The surface that this antibody Fv covered on its target, a bacterial cytotoxin, joined a helix rich in basic side chains to an N-terminal strand bearing hydrophobic ones, with loops at the edges.

Target sequence: MEFIFTDRFKKSYKKLSKDEQKALHKKLSLMSRNTHHPSLRTKKVQGTNDIFECSVSMSIRMTWKYDRESIVLRVVGKHDEVLKNP

Starting design: VH: QVQLVQSGAEVKKPGASVKVSCKASGYTFDDGQISWVRQAPGQGIEWMGWIIPGEDYTNYAQKVQGRVTMTTDRSTSTAYMDLRSLRSDDTAVYYCARPYLDIDLTTTSYFTIDVWGQGTTVTVSS VL: DVVMTQSPLSLPVTLGQPASISCRSSQSFLGRSSKSYLNWFQQRPGQSPRRLIYKVSNRDSGVPDRFSGSGSGTDFTLKISRVEAEDVGFYYCMQSNPNRDTFGGGTKVEIK

Predicted complex (target, then binder):
Amino acid sequence: MEFIFTDRFKKSYKKLSKDEQKALHKKLSLMSRNTHHPSLRTKKVQGTNDIFECSVSMSIRMTWKYDRESIVLRVVGKHDEVLKNP
Amino acid sequence: QVQLVQSGAEVKKPGASVKVSCKASGYTFDDGQISWVRQAPGQGIEWMGWIIPGEDYTNYAQKVQGRVTMTTDRSTSTAYMDLRSLRSDDTAVYYCARPYLDIDLTTTSYFTIDVWGQGTTVTVSS
Amino acid sequence: DVVMTQSPLSLPVTLGQPASISCRSSQSFLGRSSKSYLNWFQQRPGQSPRRLIYKVSNRDSGVPDRFSGSGSGTDFTLKISRVEAEDVGFYYCMQSNPNRDTFGGGTKVEIK
Repeated sequence: MEFIFTDRFKKSYKKLSKDEQKALHKKLSLMSRNTHHPSLRTKKVQGTNDIFECSVSMSIRMTWKYDRESIVLRVVGKHDEVLKNP
Repeated sequence: QVQLVQSGAEVKKPGASVKVSCKASGYTFDDGQISWVRQAPGQGIEWMGWIIPGEDYTNYAQKVQGRVTMTTDRSTSTAYMDLRSLRSDDTAVYYCARPYLDIDLTTTSYFTIDVWGQGTTVTVSS
Repeated sequence: DVVMTQSPLSLPVTLGQPASISCRSSQSFLGRSSKSYLNWFQQRPGQSPRRLIYKVSNRDSGVPDRFSGSGSGTDFTLKISRVEAEDVGFYYCMQSNPNRDTFGGGTKVEIK
């Protein structure tokens, strides 16, 4: 599946540390081949029909949705911040 | 410097198995993936499969499904490709390669292969 | 799955003359993004493949200007503007599919 990087995702990405960005790149690589890879710990966000979350690191999460054959990346950041506005 | 160093040449009889190793260096092994391909003498490149280290999540080409097992050893940064029930048409040079996902924060990312192993010649003959 | 078809399979060329290699995909790369996942690799005799071109037209580091890639949709081309002796070998197109890497059948470039 190919990724679509939203402006919101790009903005939140730039706030990540270099180590957090590296962890994200690893997760995106796994996700492109299997969005259900066990290490992603993919879950549907409660209260939404179509938004998913996965783990980037211990404290960092990202959200995304499917749009046909694409993965639309929505936001990445600290757990509480991400889930406040998925 | 990113490198993939493979095990040496092997000569096998039909019905035997071969296990080719691919040792990675110059990057964090757990952050990557390993693809395996082969090239029969005078022929093109045939994809065999890929593996993601740690979970040993794999995808195999249909032609070798059931005969191939790909594994990793994260402590030695080494990938393995085990091909069983060898036939004469399995004679080939076997390559490991590193697929790379380029993320440039555009609307699209892309996959490529940026590093290749040196190849391992496997000969299957009576 | 996508099938990648290269032509010609054998390409004898005279030193200093141009060469052109075609690659056709069985399916268009007309996803949400118009960008293509097409790569070109060179394999010199007795060596492992090396990347020449990524994203259809971008030369990899250290690749001479005489190599250029073009195309869109299902039809892609690798050109060598002036063939040199070191260009002898096999050339492969490749599409990275989320499930697999798909190679073309290869084109042998040789000096006649």

All structures and outcomes described here were predicted by a model, and none was tested experimentally. Numbering runs sequentially along each chain. Binder residues are marked VH or VL, and unmarked residues belong to the target.

The first variant carried VH Tyr110Met, at a CDR-H3 position that had no stable contact with the target. It was judged likely to bind far more avidly than the starting design and was carried forward. The methionine only grazed Met1 and Glu2, but the binder shifted, bringing VH Thr28 against Lys22 and VH Asp31 against His25. The flexible side chain may have allowed a better overall fit.

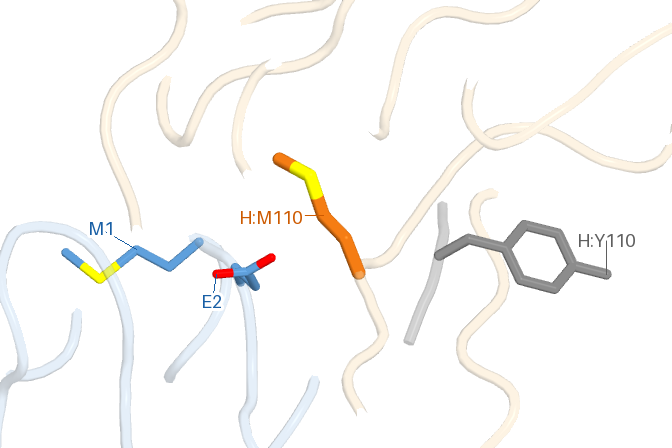
VH Tyr110Met near Met1 and Glu2, with the old side chain gray, the new one orange and target residues blue. Here and below, any dashes link polar atoms that lie close in one sampled model; the text goes by what most predictions agree on, which may be fewer bonds.

Next came VH Asp30Ser, VL Gly31Arg and VL Ser33Arg. The aspartate had brushed Lys26, the glycine had lain near Glu2, Arg68 and Ser70, and the serine had hydrogen-bonded to Glu2. Adding these mutations was predicted to make binding much weaker, and they were dropped. The pose moved, the new serine made no lasting contact, and the arginines only skimmed the target. Losing the Glu2 bond may have contributed.

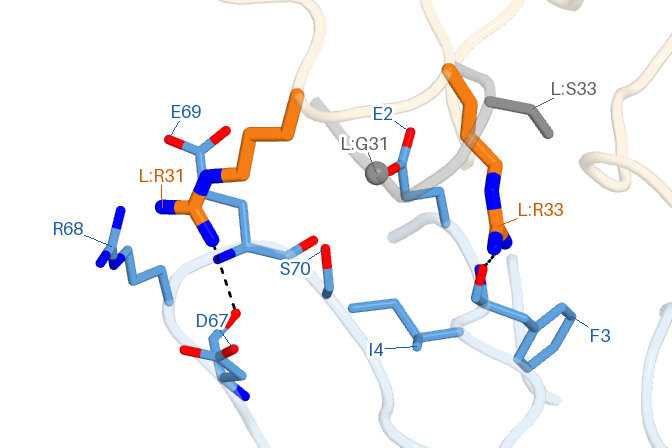
VL Gly31Arg and Ser33Arg near Glu2, Ile4 and Glu69, with the old binder overlaid on the new pose.

VH Thr28Asp, Gln33Ile and Thr106Glu altered residues that had, respectively, touched Lys22, hydrogen-bonded to Ser32 and Arg33, and made a backbone hydrogen bond to Lys10. With these mutations, the modelled association seemed to deteriorate sharply, and the set was discarded. The binder could not be placed reliably, so no contacts were available to explain the loss.

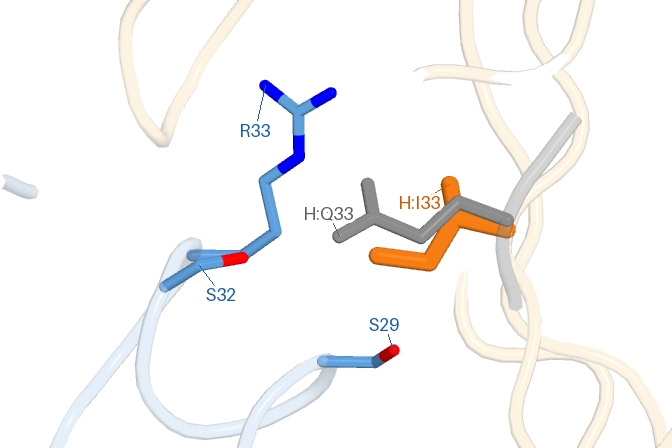
VH Gln33Ile beside Ser29, Ser32 and Arg33, with the variant overlaid on the earlier pose.

Another variant combined VH Asp31Glu, Gln33Ala and Glu55Asp. The original aspartate had contacted Lys22, His25 and Ser29, the glutamine Ser29, Ser32 and Arg33, and the glutamate Lys26 and Leu30. The substitutions greatly reduced predicted affinity and were not kept. In a shifted pose, VH Glu31 took over the salt bridge to Lys26, while VH Asp55 moved to Asn34 and Pro38. Alanine could not supply the glutamine's hydrogen bonds, a plausible part of the cost.

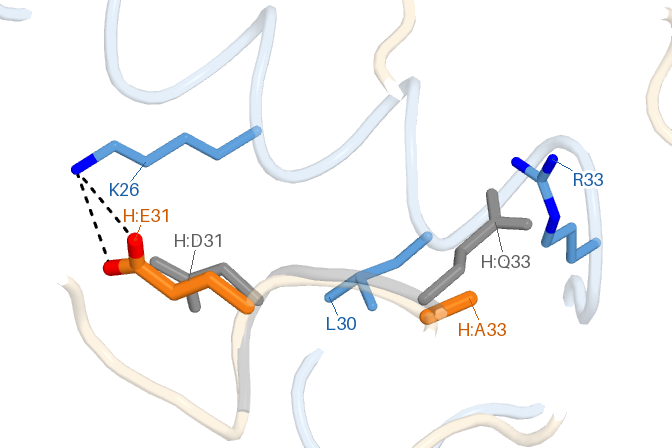
VH Asp31Glu and Gln33Ala near Lys26, Leu30 and Arg33, with the old binder overlaid on the new pose.

VH Ser109Ala removed a hydroxyl from a residue that had paired backbone to backbone with Phe3 and rested on Phe5. The prediction was a much looser binder than the best design so far, so serine stayed. The alanine touched Phe3, but the pose shifted and the backbone bond disappeared. In this setting, the hydroxyl may have helped hold the loop in register.

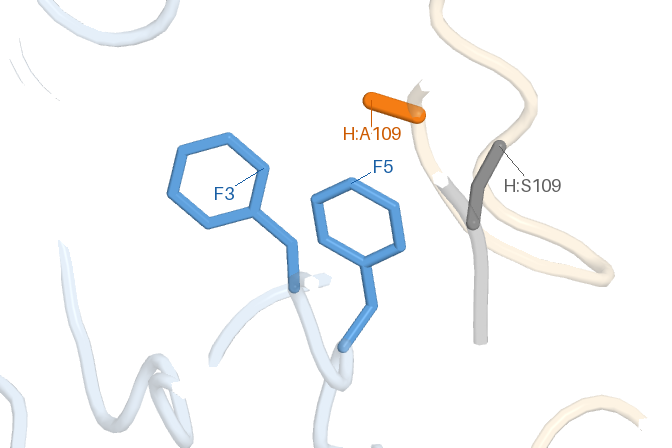
VH Ser109Ala beside Phe3 and Phe5.

VH Thr28Gln, VH Thr106Tyr and VL Gly31Asn replaced the threonines that met Lys22 and Lys10 and the glycine near Glu2. For this trio, computed binding was far lower, and it was set aside. The tyrosine lay against Lys10 and hydrogen-bonded to Lys14, but the glutamine lost Lys22 and the binder moved. The new local contacts apparently did not offset the wider rearrangement.

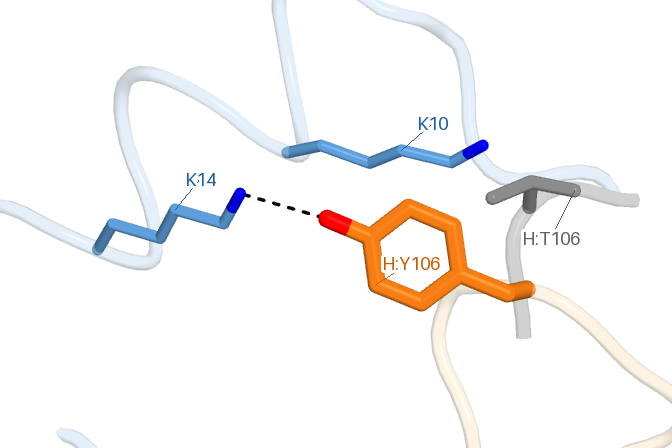
VH Thr106Tyr beside Lys10 and Lys14.

VH Thr108Pro changed a residue that had leaned on Glu2 and Ile4. This variant was expected to bind far less avidly than the best design so far and was rejected. The proline had no steady partner, and the shifted binder lost contacts with Lys22 and His25. Proline restricts the backbone, which may have been hard to accommodate among these neighbors.

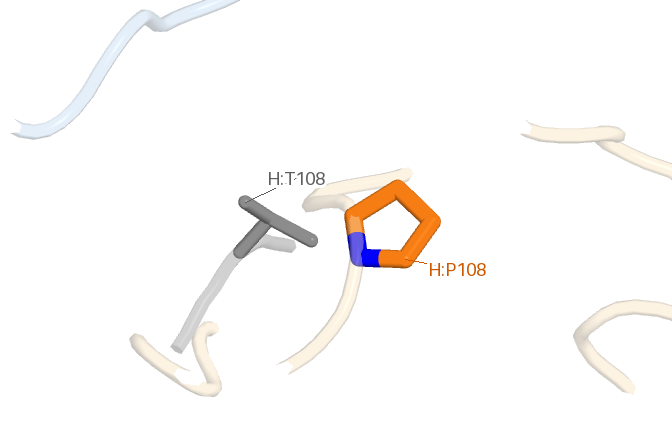
VH Thr108Pro, with the old binder overlaid on the new pose and no target residue near enough to draw.

VH Ile103Val was tested with VL Arg32Lys and VL Pro98Ser. The isoleucine had nestled among Phe5, Tyr13 and His25, the arginine had engaged Glu2, Ile4, Asp67 and Ser70, and the proline had met Arg33. Adding the three was predicted to weaken binding greatly, and none was retained. Valine kept the same partners and serine kept a backbone bond to Arg33, but lysine held none of the arginine's contacts. Positive charge alone was apparently insufficient there, although that mutation was never isolated.

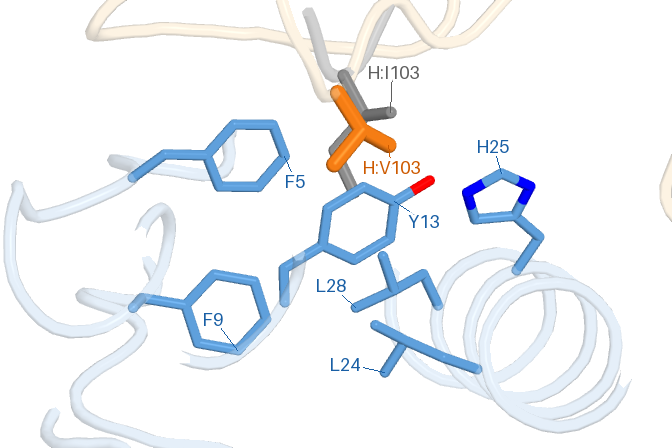
VH Ile103Val among Phe5, Tyr13, His25 and Leu28.

VH Thr28Asp and Ser109Ala then returned alongside VH Phe111Leu. The threonine had touched Lys22, the serine Phe3 and Phe5, and the phenylalanine Phe3, Leu28, Ser29 and Ser32. With these mutations, the modelled association seemed to improve, and this became the best design so far. The aspartate formed a salt bridge with Lys22, the leucine settled against Arg33, and the alanine preserved the backbone bond to Phe3. Charge pairing may have helped, but no single mutation could be credited. The alanine's effect evidently depended on its companions.

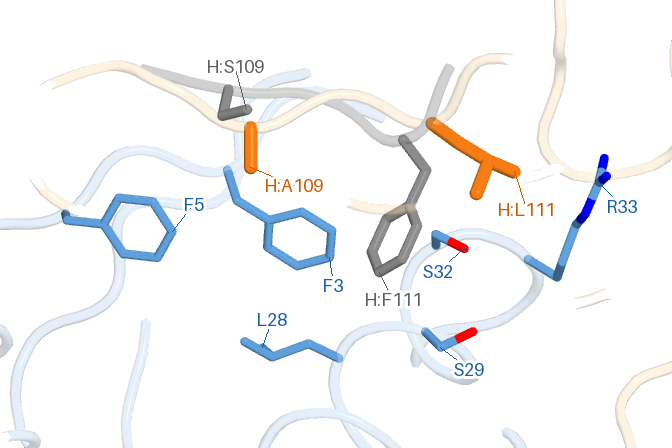
VH Phe111Leu and Ser109Ala near Phe3, Phe5, Leu28 and Arg33.

On that new background, VL Gly31Lys added a side chain where glycine had grazed Glu2, Arg68 and Ser70. The substitution was roughly neutral for predicted affinity and was not adopted. The lysine found no stable partner, and neighboring VL Arg32 lost some contacts without evident cost.

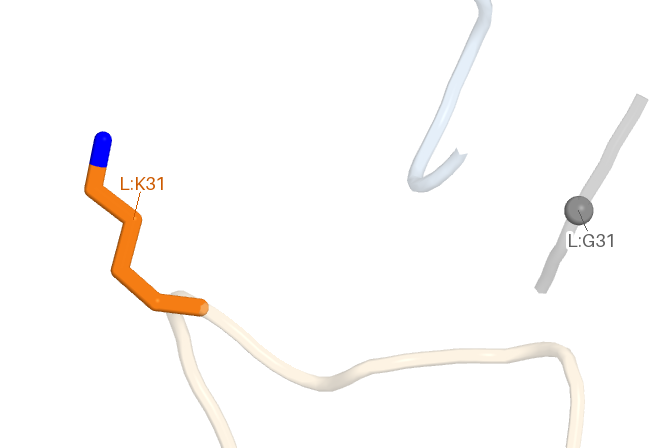
VL Gly31Lys, with the old binder overlaid on the new pose and no target residue within drawing range.

VL Leu30Phe enlarged a residue that had only just reached Glu69. The binder came out as likely on par with the best design so far, which stayed unchanged. The phenylalanine lay against Arg68 and paired its backbone with that of Glu69. These extra contacts may have been too exposed to add much.

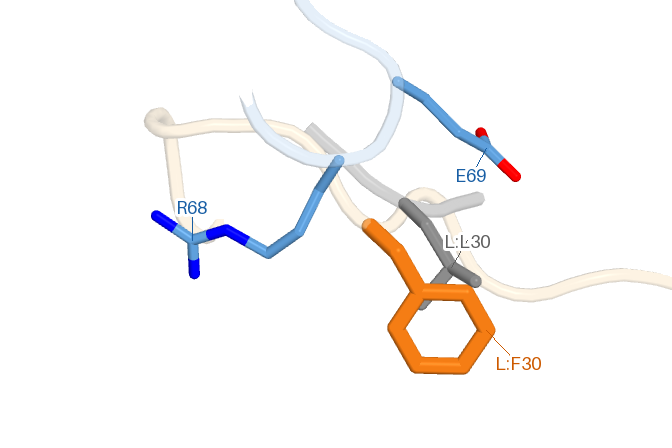
VL Leu30Phe beside Arg68 and Glu69.

VH Leu111Gly removed the side chain that had rested on Arg33. For this mutation, predicted binding was much lower, so leucine remained. Glycine made no steady contact, VH Ala109 lost its bond to Phe3, and both it and VH Ile103 left Phe5. A bulky residue here probably supported the surrounding loop as well as touching the target.

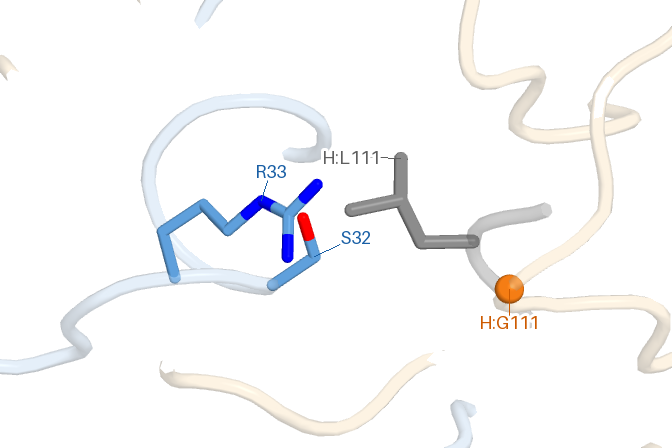
VH Leu111Gly near Ser32 and Arg33.

VH Tyr57Ser, VH Leu111Asp and VL Pro98Asp came together. The tyrosine had covered Leu30, Asn34 and His37, while the leucine and proline had both pressed on Arg33. The variant was judged likely to bind far less avidly and was discarded. No trustworthy pose emerged, leaving the cause uncertain, though all three mutations gave up nonpolar surface.

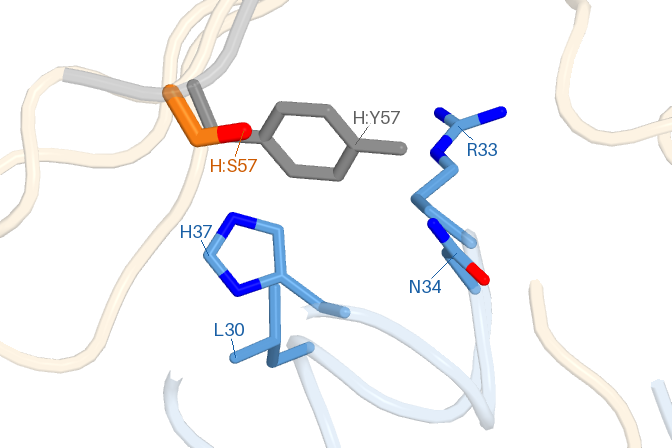
VH Tyr57Ser near Leu30, Asn34 and His37, with the variant overlaid on the earlier pose.

VL Pro98Asp was also tried with VL Leu30Pro and Asp101Phe. The original proline had touched Arg33, the leucine had skimmed Glu69, and the aspartate had formed a salt bridge with Arg33. Adding this set was expected to make binding much weaker, and it too was dropped. Again the pose was unresolved. Removing the existing salt bridge was one possible cause, and altered loop shapes another.

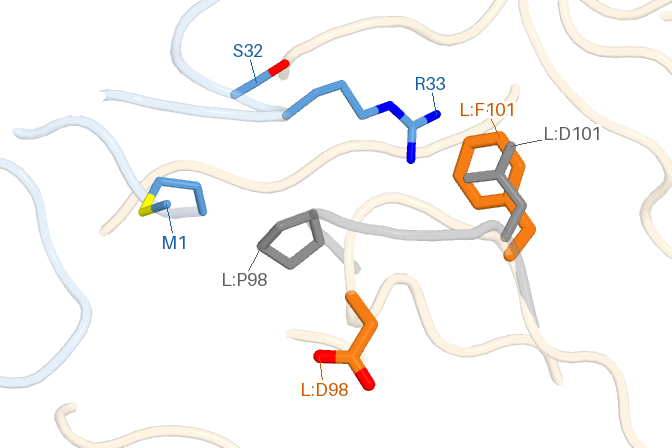
VL Pro98Asp and Asp101Phe near Met1, Ser32 and Arg33, with the variant overlaid on the earlier pose.

VL Ser33Asn changed a residue that had hydrogen-bonded to Glu2 through both backbone and side chain. With this mutation, the computed association seemed to hold, and serine was kept. Asparagine still bonded to Glu2, which may have been enough despite the loss of backbone bonds from this position and VL Arg32.

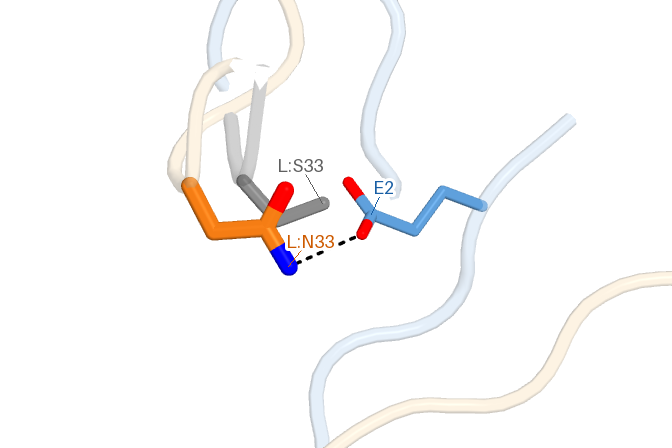
VL Ser33Asn beside Glu2.

VH Tyr100Leu replaced a ring that had lain against His25. The substitution left predicted affinity about the same and was not carried forward. Neither the leucine nor VH Asp31 now held His25, suggesting that those particular contacts contributed little.

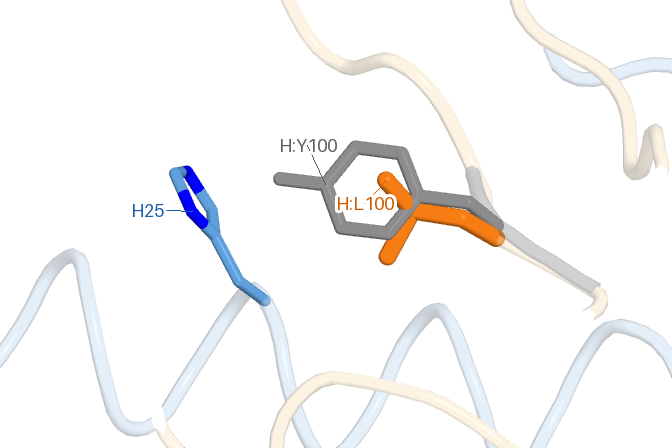
VH Tyr100Leu near His25.

VH Thr108Pro reappeared with VL Leu30Gln and VL Tyr37Pro. The threonine had touched Glu2, the leucine had grazed Glu69, and the tyrosine had hydrogen-bonded to the backbone of Met1 and Glu2. The binder was predicted to be tighter than the best design so far and replaced it. VH Pro108 now lay on Glu2 and Ile4, while VL Gln30 contacted Arg68 and made backbone bonds with Glu69. VL Pro37 had no steady contact, but VL Phe29 gained Met1 and Glu2. Removing the tyrosine may have let the loops resettle around the target's N-terminus, although the individual contributions remained unknown.

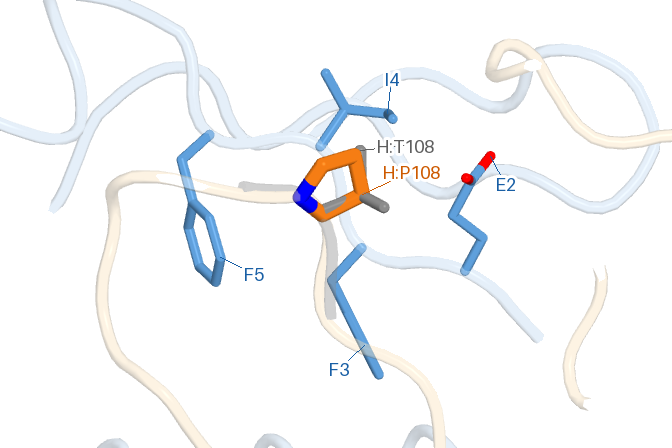
VH Thr108Pro beside Glu2, Phe3, Ile4 and Phe5.

VL Phe29Tyr added a hydroxyl to the ring touching Met1, Glu2 and Glu69. For this mutation, predicted binding was steady, and phenylalanine stayed. Tyrosine kept those partners and hydrogen-bonded to the Glu2 backbone, but VH Pro108 slipped off Glu2 and VL Gln30 lost its packing against Glu69. The gains and losses may have cancelled.

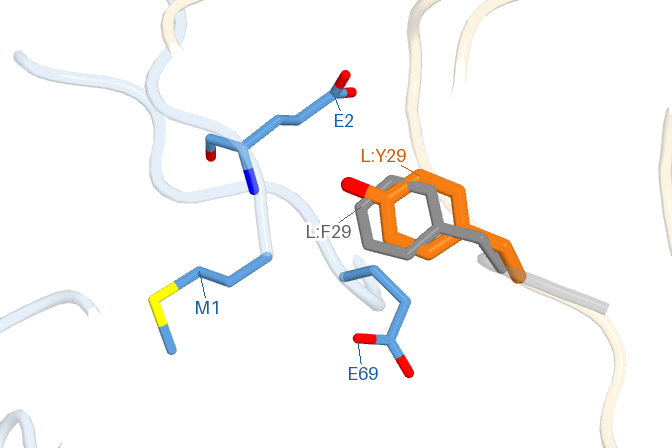
VL Phe29Tyr beside Met1, Glu2 and Glu69.

The best design overall carried VH Thr28Asp, Thr108Pro, Ser109Ala, Tyr110Met and Phe111Leu, together with VL Leu30Gln and Tyr37Pro. It was predicted to bind far better than the starting design, with a confidently modelled interface.

Final design: VH: QVQLVQSGAEVKKPGASVKVSCKASGYDFDDGQISWVRQAPGQGIEWMGWIIPGEDYTNYAQKVQGRVTMTTDRSTSTAYMDLRSLRSDDTAVYYCARPYLDIDLTTPAMLTIDVWGQGTTVTVSS VL: DVVMTQSPLSLPVTLGQPASISCRSSQSFQGRSSKSPLNWFQQRPGQSPRRLIYKVSNRDSGVPDRFSGSGSGTDFTLKISRVEAEDVGFYYCMQSNPNRDTFGGGTKVEIK

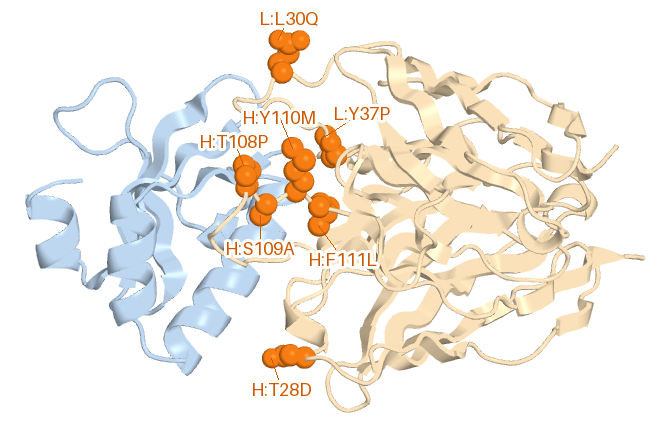
The final complex, with the target pale blue, the binder pale orange and side chains that differ from the start as orange spheres.

Against this target, the predictions favored a hydrophobic CDR-H3. VH Leu101, Ile103 and Leu105 covered the patch formed by the target's Phe3, Phe5, Tyr13 and Leu28, while the backbone of VH Ala109 paired with Phe3. Methionine was strongly preferred to tyrosine at VH 110, and VH 111 suited a bulky nonpolar side chain.

Around that core, the favored design met positive charges with acids: VH Asp28 at Lys22, VH Asp30 at Lys26 and VL Asp101 at Arg33. It kept hydrogen-bonding glutamine at VH 33, aromatic rings at VH 50 and 57, and proline at VL 98 around Arg33 and Asn34. CDR-L1 supplied VL Arg32 for Asp67, an aromatic ring at VL 29 and a hydrogen-bond donor for Glu2 at VL 33.

The predictions disfavored glycine at VH 111 and combinations that replaced VH Gln33, VL Arg32 or VL Pro98, whereas VL 30 and VH 100 tolerated some change. VH Ala109 and VH Pro108 were each unfavorable when introduced alone, and were favored only in combination with other mutations.